Nanobody design against a ChrR-like cupin protein

The target was a ChrR-like cupin domain-containing protein from unclassified Candidatus Rokubacteria.

Target sequence: MIPAPVSLFVNAGDVAWTERRPGVSLKVLWEDPDGRHKAMLMRYAPGATIPRHRHLGDEQIFVLEGSVADDTGVCTAGNYARRPPGCLHSVVSETGALVFAVTSGPTEVL

Starting nanobody, numbered sequentially along the chain: DVQLQESGGGLVQAGGSLRLSCAASGSTVDDLDIGWWRQAPGKEREFVARISLGGIIFLADSVKGRFTISIDSAENTLALQMNRLKPEDTAVYYCFASDDSEYWGQGTQVTVSS

This is the structural model for those sequences.
């Protein structure tokens, strides 16, 4: 007998923040066993950056608070950005930000 | 810069055990999402086991009940205890870790004879 899949419900307040680099923290809300697919919240302190990297998979973000930018644009609260495979950039959040992100692959720091 | 070095591979008879070790430098293993992947000849690299940043252990279905993954914080190493080995476990085993980047070891060969 194969049980039917069911919804996963996660209260984000029950998940601890983990600092990944200065000024950038994340909460993993869901991940598959091999870690290839993740859904997470990301928190940027004002002025925080992520160094130049290439996305090897897809990343979709929705900005909940503040903004994040790269050399081609700014994504502000209430808005969406997509980093397709091959996207090469660095990210800055001058204001700080809270971002929901879904990823289907890793990045490669250059 | 994180670097990973595997050891402990070898030839073992089916039903036997091996313990793989992965020494990390450039970061503390406690700060990494870290685990093991393997690649059999002619096949794609496949997930074996990992410890996520939250300390959650994930195992591939094919190794559950037989393999155990652990961290030794004092030695800054990751271990994979492999029990009741089968010929289909034969592969090159790679230590894998990630933070903002991905890091791979050079691999260690495990060969399980029948």
């Amino acid at each position: 007998m194969i049980p039917a899949p069911v919804s996963l419900f996660v209260n984000a307040g029950d998940v601890a923040w983990t600092e990944r680099r200065p000024g950038v923290s994340l909460k993993v809300l869901w991940e598959d066993p091999d870690g290839r697919h993740k859904a997470m919240l990301m928190r940027y302190a004002p002025g925080a950056t992520i160094p130049r990297h290439r996305h090897l998979g897809d990343e979709q973000i929705f900005v909940l608070e503040g903004s994040v930018a790269d050399d081609t644009g700014v994504c502000t609260a209430g808005n969406y950005a997509r980093r397709p495979p091959g996207c090469l950039h660095s990210v800055v959040s001058e204001t700080g930000a809270l971002v929901f992100a879904v990823t289907s692959g890793p990045t490669e720091v250059l | 810069d994180v670097q990973l070095q595997e050891s402990g591979g070898g030839l073992v008879q089916a039903g036997g055990s091996l313990r793989l070790s992965c020494a990390a430098s450039g970061s503390t293993v406690d700060d990494l999402d870290i685990g093991w992947w393997r690649q059999a000849p002619g096949k794609e690299r496949e997930f074996v086991a990992r410890i996520s940043l939250g300390g959650i252990i994930f195992l591939a279905d094919s190794v559950k009940g037989r393999f155990t993954i652990s961290i030794d914080s004092a030695e800054n190493t990751l271990a994979l205890q492999m029990n009741r080995l089968k010929p289909e476990d034969t592969a090159v085993y790679y230590c894998f870790a990630s933070d903002d980047s991905e890091y791979w070891g050079q691999g260690t060969q495990v060969t399980v004879s029948s």

All structures and the effects of all changes were inferred from computed predictions rather than measured.

1. The first candidate carried Phe58→Ile in the binder's CDR2, where the phenylalanine had rested against target Glu31 and Pro33. On its own, this change was predicted to disfavor binding strongly, and the starting design remained the parent. No reliable complex emerged, possibly because a branched side chain could not replace the flat ring.

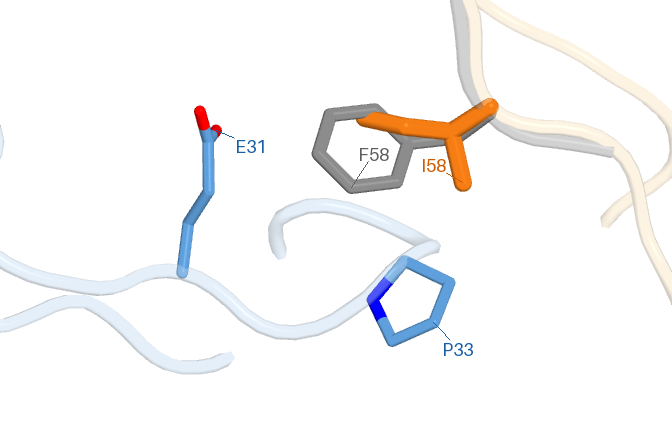
Phe58→Ile laid onto the parent's pose beside target Glu31 and Pro33, with the old side chain gray, the new one orange and target residues blue. Here and below, any dashes link polar atoms that lie close in one sampled model; the text follows the consensus of the predictions, so the two can differ.

2. Phe96→Val/Asp100→Leu changed CDR3. Phe96 had no consistent target contact, while Asp100 had a salt bridge to target Arg21 and a backbone hydrogen bond to target Thr107. With this pair, predicted engagement was enhanced, and the candidate became the parent. Leu100 kept the backbone bond and nestled among target Arg20, Arg21, Val24, Leu26 and Ile50, although binder Asp99 lost its backbone bond to Arg20. Nonpolar burial probably outweighed the salt bridge, but Val96 may also have contributed.

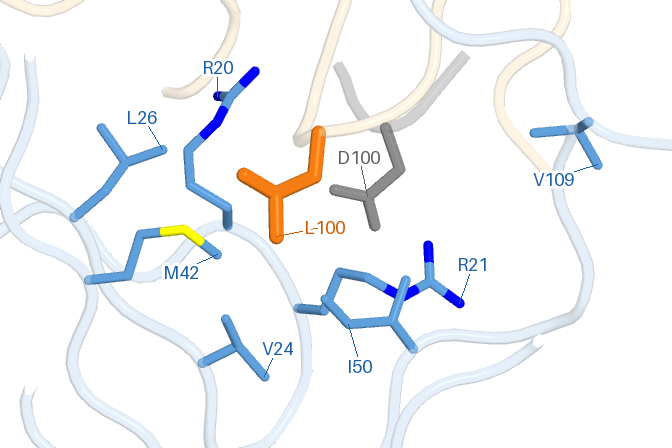
Asp100→Leu among target residues including Arg20, Arg21, Val24, Leu26 and Ile50.

3. Ser98→Thr/Ser101→Arg replaced two CDR3 serines, the first bonded through its backbone to target Arg20 and the second touching target Val109. The swap left a weaker predicted binder and was dropped. Thr98 only grazed target Lys38, and Arg101 sat near target Arg21. Charge repulsion or the missing backbone bond could have been responsible.

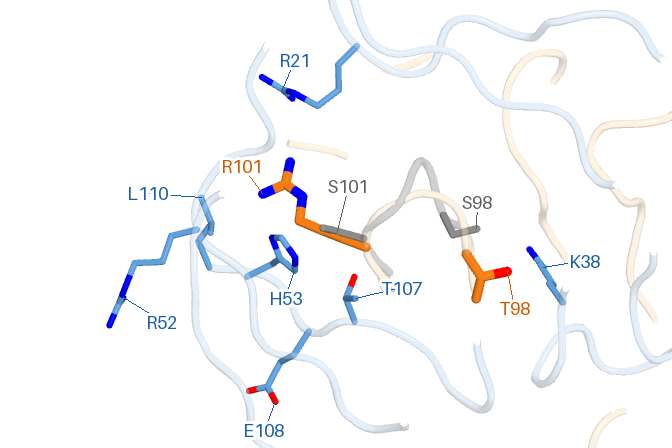
Ser98→Thr/Ser101→Arg with target residues including Arg21, Lys38 and Thr107.

4. Phe58→Tyr added a hydroxyl to the binder ring lying against target Glu31 and Pro33. Relative to the parent, predicted affinity was about level, and the change was not kept. Tyr58 retained both contacts and hydrogen-bonded to Glu31, perhaps gaining only enough to repay the cost of displacing water.

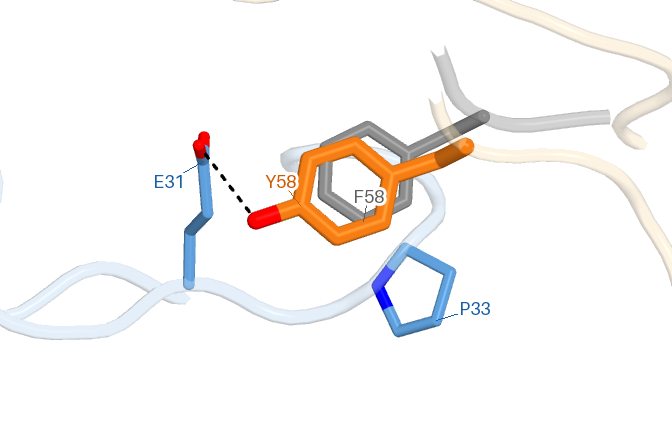
Phe58→Tyr beside target Glu31 and Pro33.

5. Arg50→Gln/Ser98→Trp changed CDR2 and CDR3. Arg50, though near target Lys38, had formed a salt bridge with target Glu31, bonded to the backbone of Asp32 and Pro33, and touched Asp34; binder Ser98 had its backbone bond to target Arg20. The outcome for modelled engagement was a large loss, and the parent stood. The candidate could not be placed with confidence. Losing the arginine's network or adding tryptophan's bulk might each explain this.

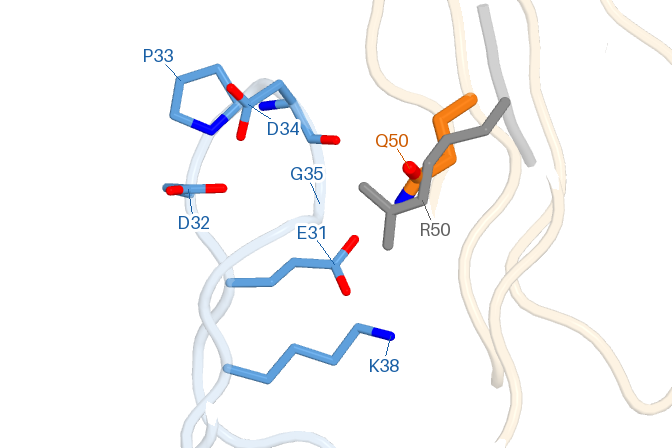
Arg50→Gln with target Glu31 through Gly35 and Lys38.

6. Leu53→Gln/Phe58→Ile altered CDR2, where Leu53 had touched target Arg20 and Leu26, and Phe58 target Glu31 and Pro33. Under these changes, predicted binding was far worse, and both were discarded. Gln53 hydrogen-bonded to Arg20 but left Leu26, Ile58 reached only Pro33, and binder Ser52 lost its hydrogen bond to Glu31. Reduced packing at either site was a plausible cause.

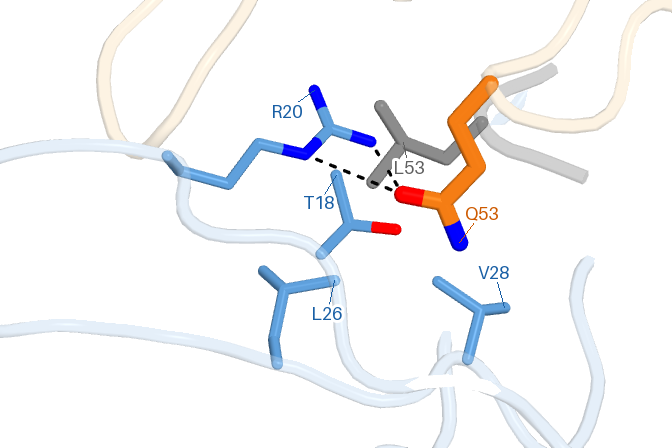
Leu53→Gln with target Thr18, Arg20, Leu26 and Val28.

7. Phe58→Tyr/Ser98→Glu replaced the binder ring on target Glu31 and Pro33 and the serine bonded to target Arg20. Taken together, the changes appeared about neutral for predicted binding and were not retained. Tyr58 again bonded to Glu31, and Glu98 formed a salt bridge with target Lys38, which may merely have offset the lost backbone bond.

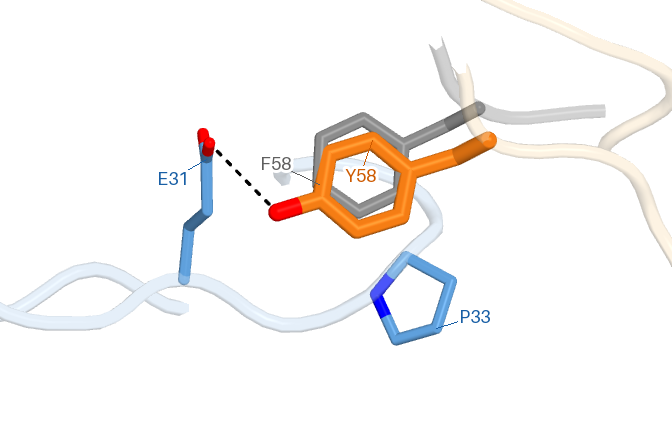
Phe58→Tyr with target Glu31 and Pro33.

8. Leu100→Asn put a polar side chain of similar size where the binder's leucine had met target Arg20, Arg21, Val24, Leu26 and Ile50. With asparagine, engagement was expected to be impaired, so leucine stayed. Only the backbone bond to target Thr107 survived, suggesting that nonpolar packing gave Leu100 its value.

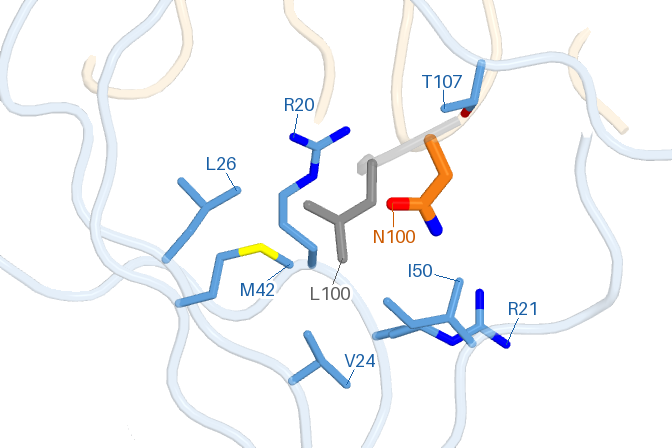
Leu100→Asn among target residues including Val24, Leu26, Ile50 and Thr107.

9. Phe58→Glu/Asp99→Leu removed the binder ring from target Glu31 and Pro33, along with a CDR3 aspartate touching target Arg20. The exchange produced a much weaker predicted binder and was rejected. No dependable pose was found. Glu58 may have been repelled by the acidic target stretch around Glu31, though its effect could not be separated from that of Leu99.

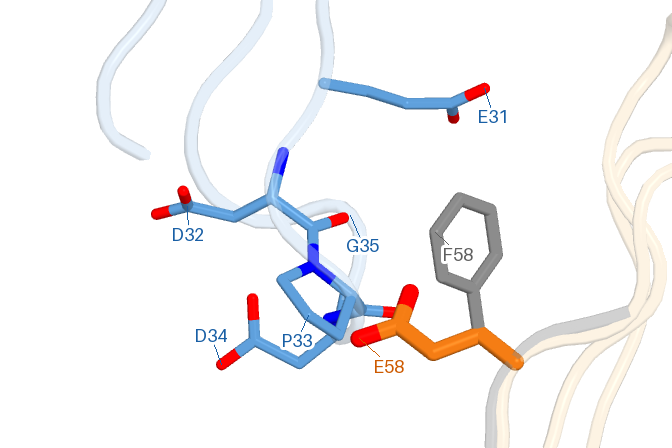
Phe58→Glu laid onto the parent's pose beside target Glu31 through Gly35.

10. Phe58→Ile was tried alone in the current parent, whose ring still lay on target Glu31 and Pro33. Computed affinity was sharply lowered, and Phe58 stayed. Ile58 touched only Pro33, and binder Ser52 lost its bond to Glu31, so the ring probably supported that neighboring interaction too. This change could by itself have accounted for candidate 6.

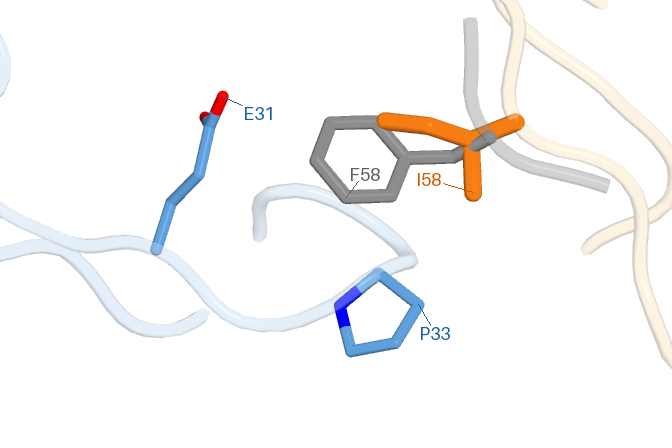
Phe58→Ile beside target Glu31 and Pro33.

11. Ser52→Asn/Leu53→Phe changed adjacent CDR2 residues. Ser52 had hydrogen-bonded to target Glu31, and Leu53 had leaned on target Arg20 and Leu26. The result for predicted engagement was an improvement, making this the parent. Asn52 kept the bond, Phe53 added target Thr18 to the leucine's contacts, and binder Leu100 gained target Pro51. The broader ring plausibly covered more surface, but neither change was tested alone.

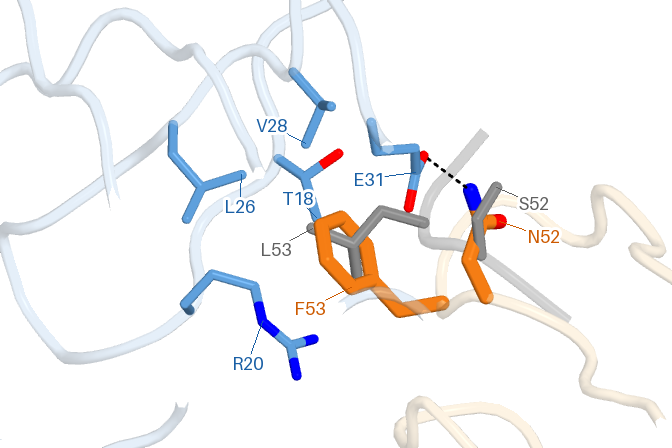
Ser52→Asn/Leu53→Phe with target Thr18, Arg20, Leu26, Val28 and Glu31.

12. Asp31→Glu/Glu102→Tyr changed the binder's CDR1 and CDR3. Asp31 had bonded through its backbone to target Arg20, and Glu102 had touched target Pro106. Under this pair, modelled binding was far worse, and the parent was kept. Both contacts persisted, and Tyr102 added hydrogen bonds to the backbone of target Gly35 and Thr107, while binder Leu100 lost target Pro51. The contacts did not explain so large a drop.

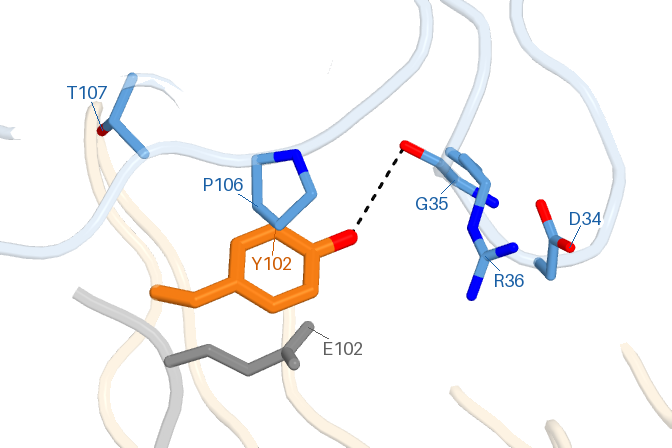
Glu102→Tyr with target Asp34, Gly35, Arg36, Pro106 and Thr107.

13. Phe53→Leu/Phe58→Tyr changed both CDR2 rings, the first lying on target Thr18, Arg20 and Leu26 and the second on target Glu31 and Pro33. Together they were predicted to disfavor binding and were set aside. Leu53 touched only Arg20, Tyr58 bonded to Glu31, and binder Leu100 traded target Pro51 for Arg20. Since Tyr58 had been neutral earlier, losing Phe53 was the likelier cause.

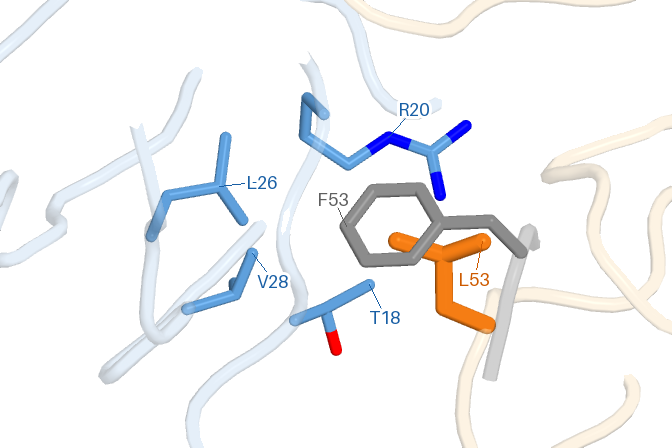
Phe53→Leu with target Thr18, Arg20, Leu26 and Val28.

14. Phe58→Lys/Glu102→Asp replaced the binder ring on target Glu31 and Pro33 and shortened the side chain touching target Pro106. With both in place, predicted engagement was severely impaired, and neither was adopted. The pose was too uncertain to assign contacts. Loss of the ring fitted earlier results, although Asp102 may have added to the damage.

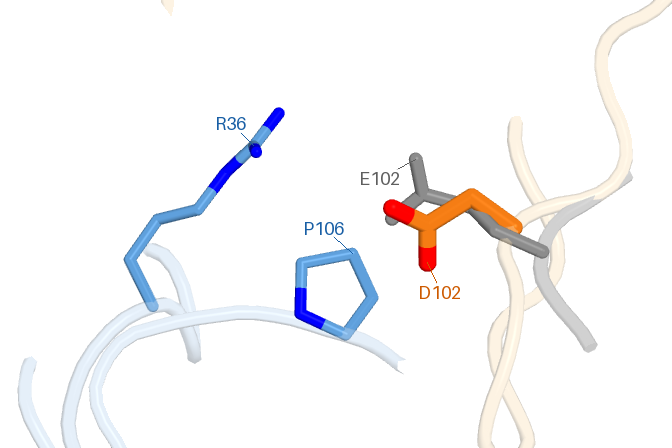
Glu102→Asp laid onto the parent's pose beside target Arg36 and Pro106.

15. Phe58→His/Leu100→Phe changed the binder ring on target Glu31 and Pro33 and the leucine that by now contacted target Ile50, Pro51 and Val109. Swapping these in gave a weaker predicted binder, so the parent stayed. His58 kept its packing and bonded to Glu31, against which binder Asn52 also settled. Phe100 held the backbone bond to target Thr107 but lay on target Arg20 and Arg21 instead. It may have fitted the leucine's niche poorly, though His58 could also have mattered.

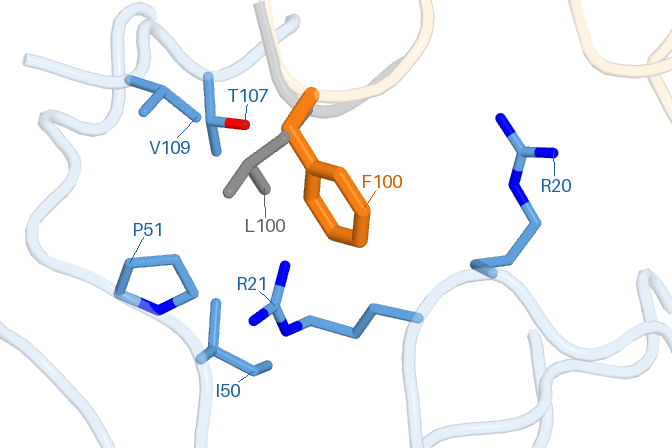
Leu100→Phe with target Arg20, Arg21, Ile50, Pro51, Thr107 and Val109.

16. Ser101→Gly removed a CDR3 side chain that had hydrogen-bonded to the backbone of target Val109. Relative to the parent, predicted affinity was raised, and the change was carried forward. Gly101 only brushed target Thr107, Glu108 and Val109, but binder Leu100 gained target His53. Glycine's small size or flexibility may have let the leucine seat more fully.

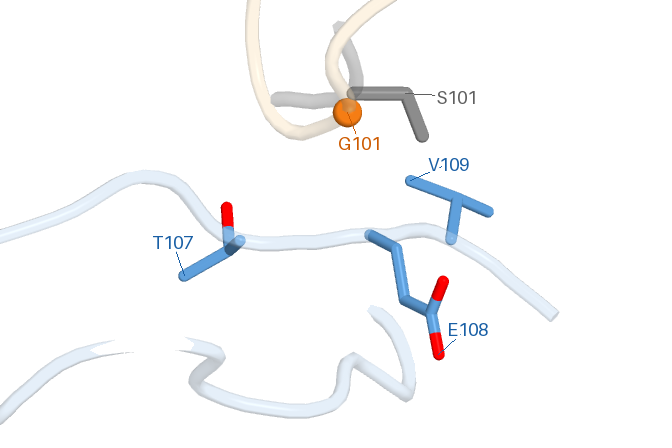
Ser101→Gly beside target Thr107, Glu108 and Val109.

17. Phe58→Arg/Tyr103→Phe replaced the binder ring on target Glu31 and Pro33 and a CDR3 tyrosine with no lasting target contact. The outcome for computed engagement was a loss, and the pair was dropped. Arg58 formed a salt bridge with Glu31 and touched Pro33, while Phe103 gained no stable contact. Charge pairing seemingly failed to replace the ring, though an indirect effect of Phe103 remained possible.

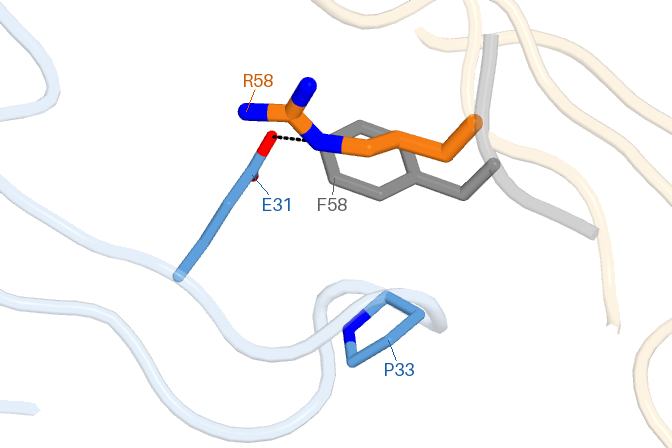
Phe58→Arg beside target Glu31 and Pro33.

The best design was candidate 16, carrying Ser52→Asn/Leu53→Phe/Phe96→Val/Asp100→Leu/Ser101→Gly. It was predicted to bind far better than the starting nanobody, with a confidently modelled interface.

Final sequence: DVQLQESGGGLVQAGGSLRLSCAASGSTVDDLDIGWWRQAPGKEREFVARINFGGIIFLADSVKGRFTISIDSAENTLALQMNRLKPEDTAVYYCVASDLGEYWGQGTQVTVSS

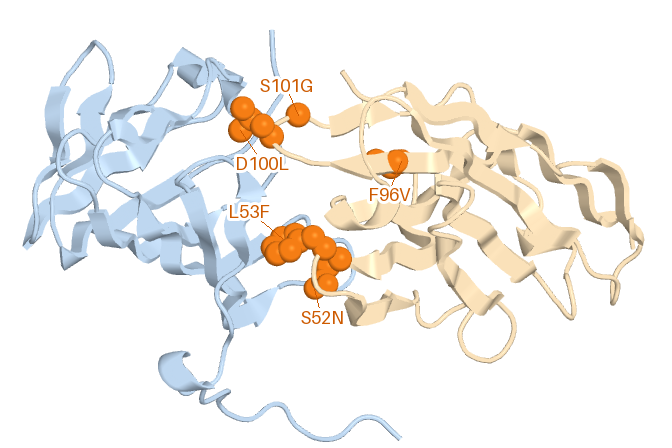
The whole final complex, with the target pale blue, the binder pale orange and side chains differing from the start as orange spheres.

Overall, the predictions favored nonpolar packing at three binder positions: phenylalanine or tyrosine at 58 against target Glu31 and Pro33; phenylalanine at 53 across target Thr18, Arg20, Leu26 and Val28; and leucine at 100, next to glycine at 101, against target Ile50, Pro51, His53 and Val109. Around these, binder Arg50 and Asn52 held target Glu31, and framework Trp37 and Phe47 covered target Pro33, Asp34 and Arg36. Binder Asp33, Asp99 and Glu102 paired with target Lys38, Arg20 and Arg36, respectively, although none of these supporting residues was tested alone.

The predictions disfavored isoleucine at 58 and asparagine at 100. On the evidence of paired changes only, they also disfavored a charge at 58, arginine at 101, and replacing binder Arg50 or Glu102. Extra hydrogen bonds or salt bridges were no dependable route to better predicted binding, especially where they came at the cost of packing.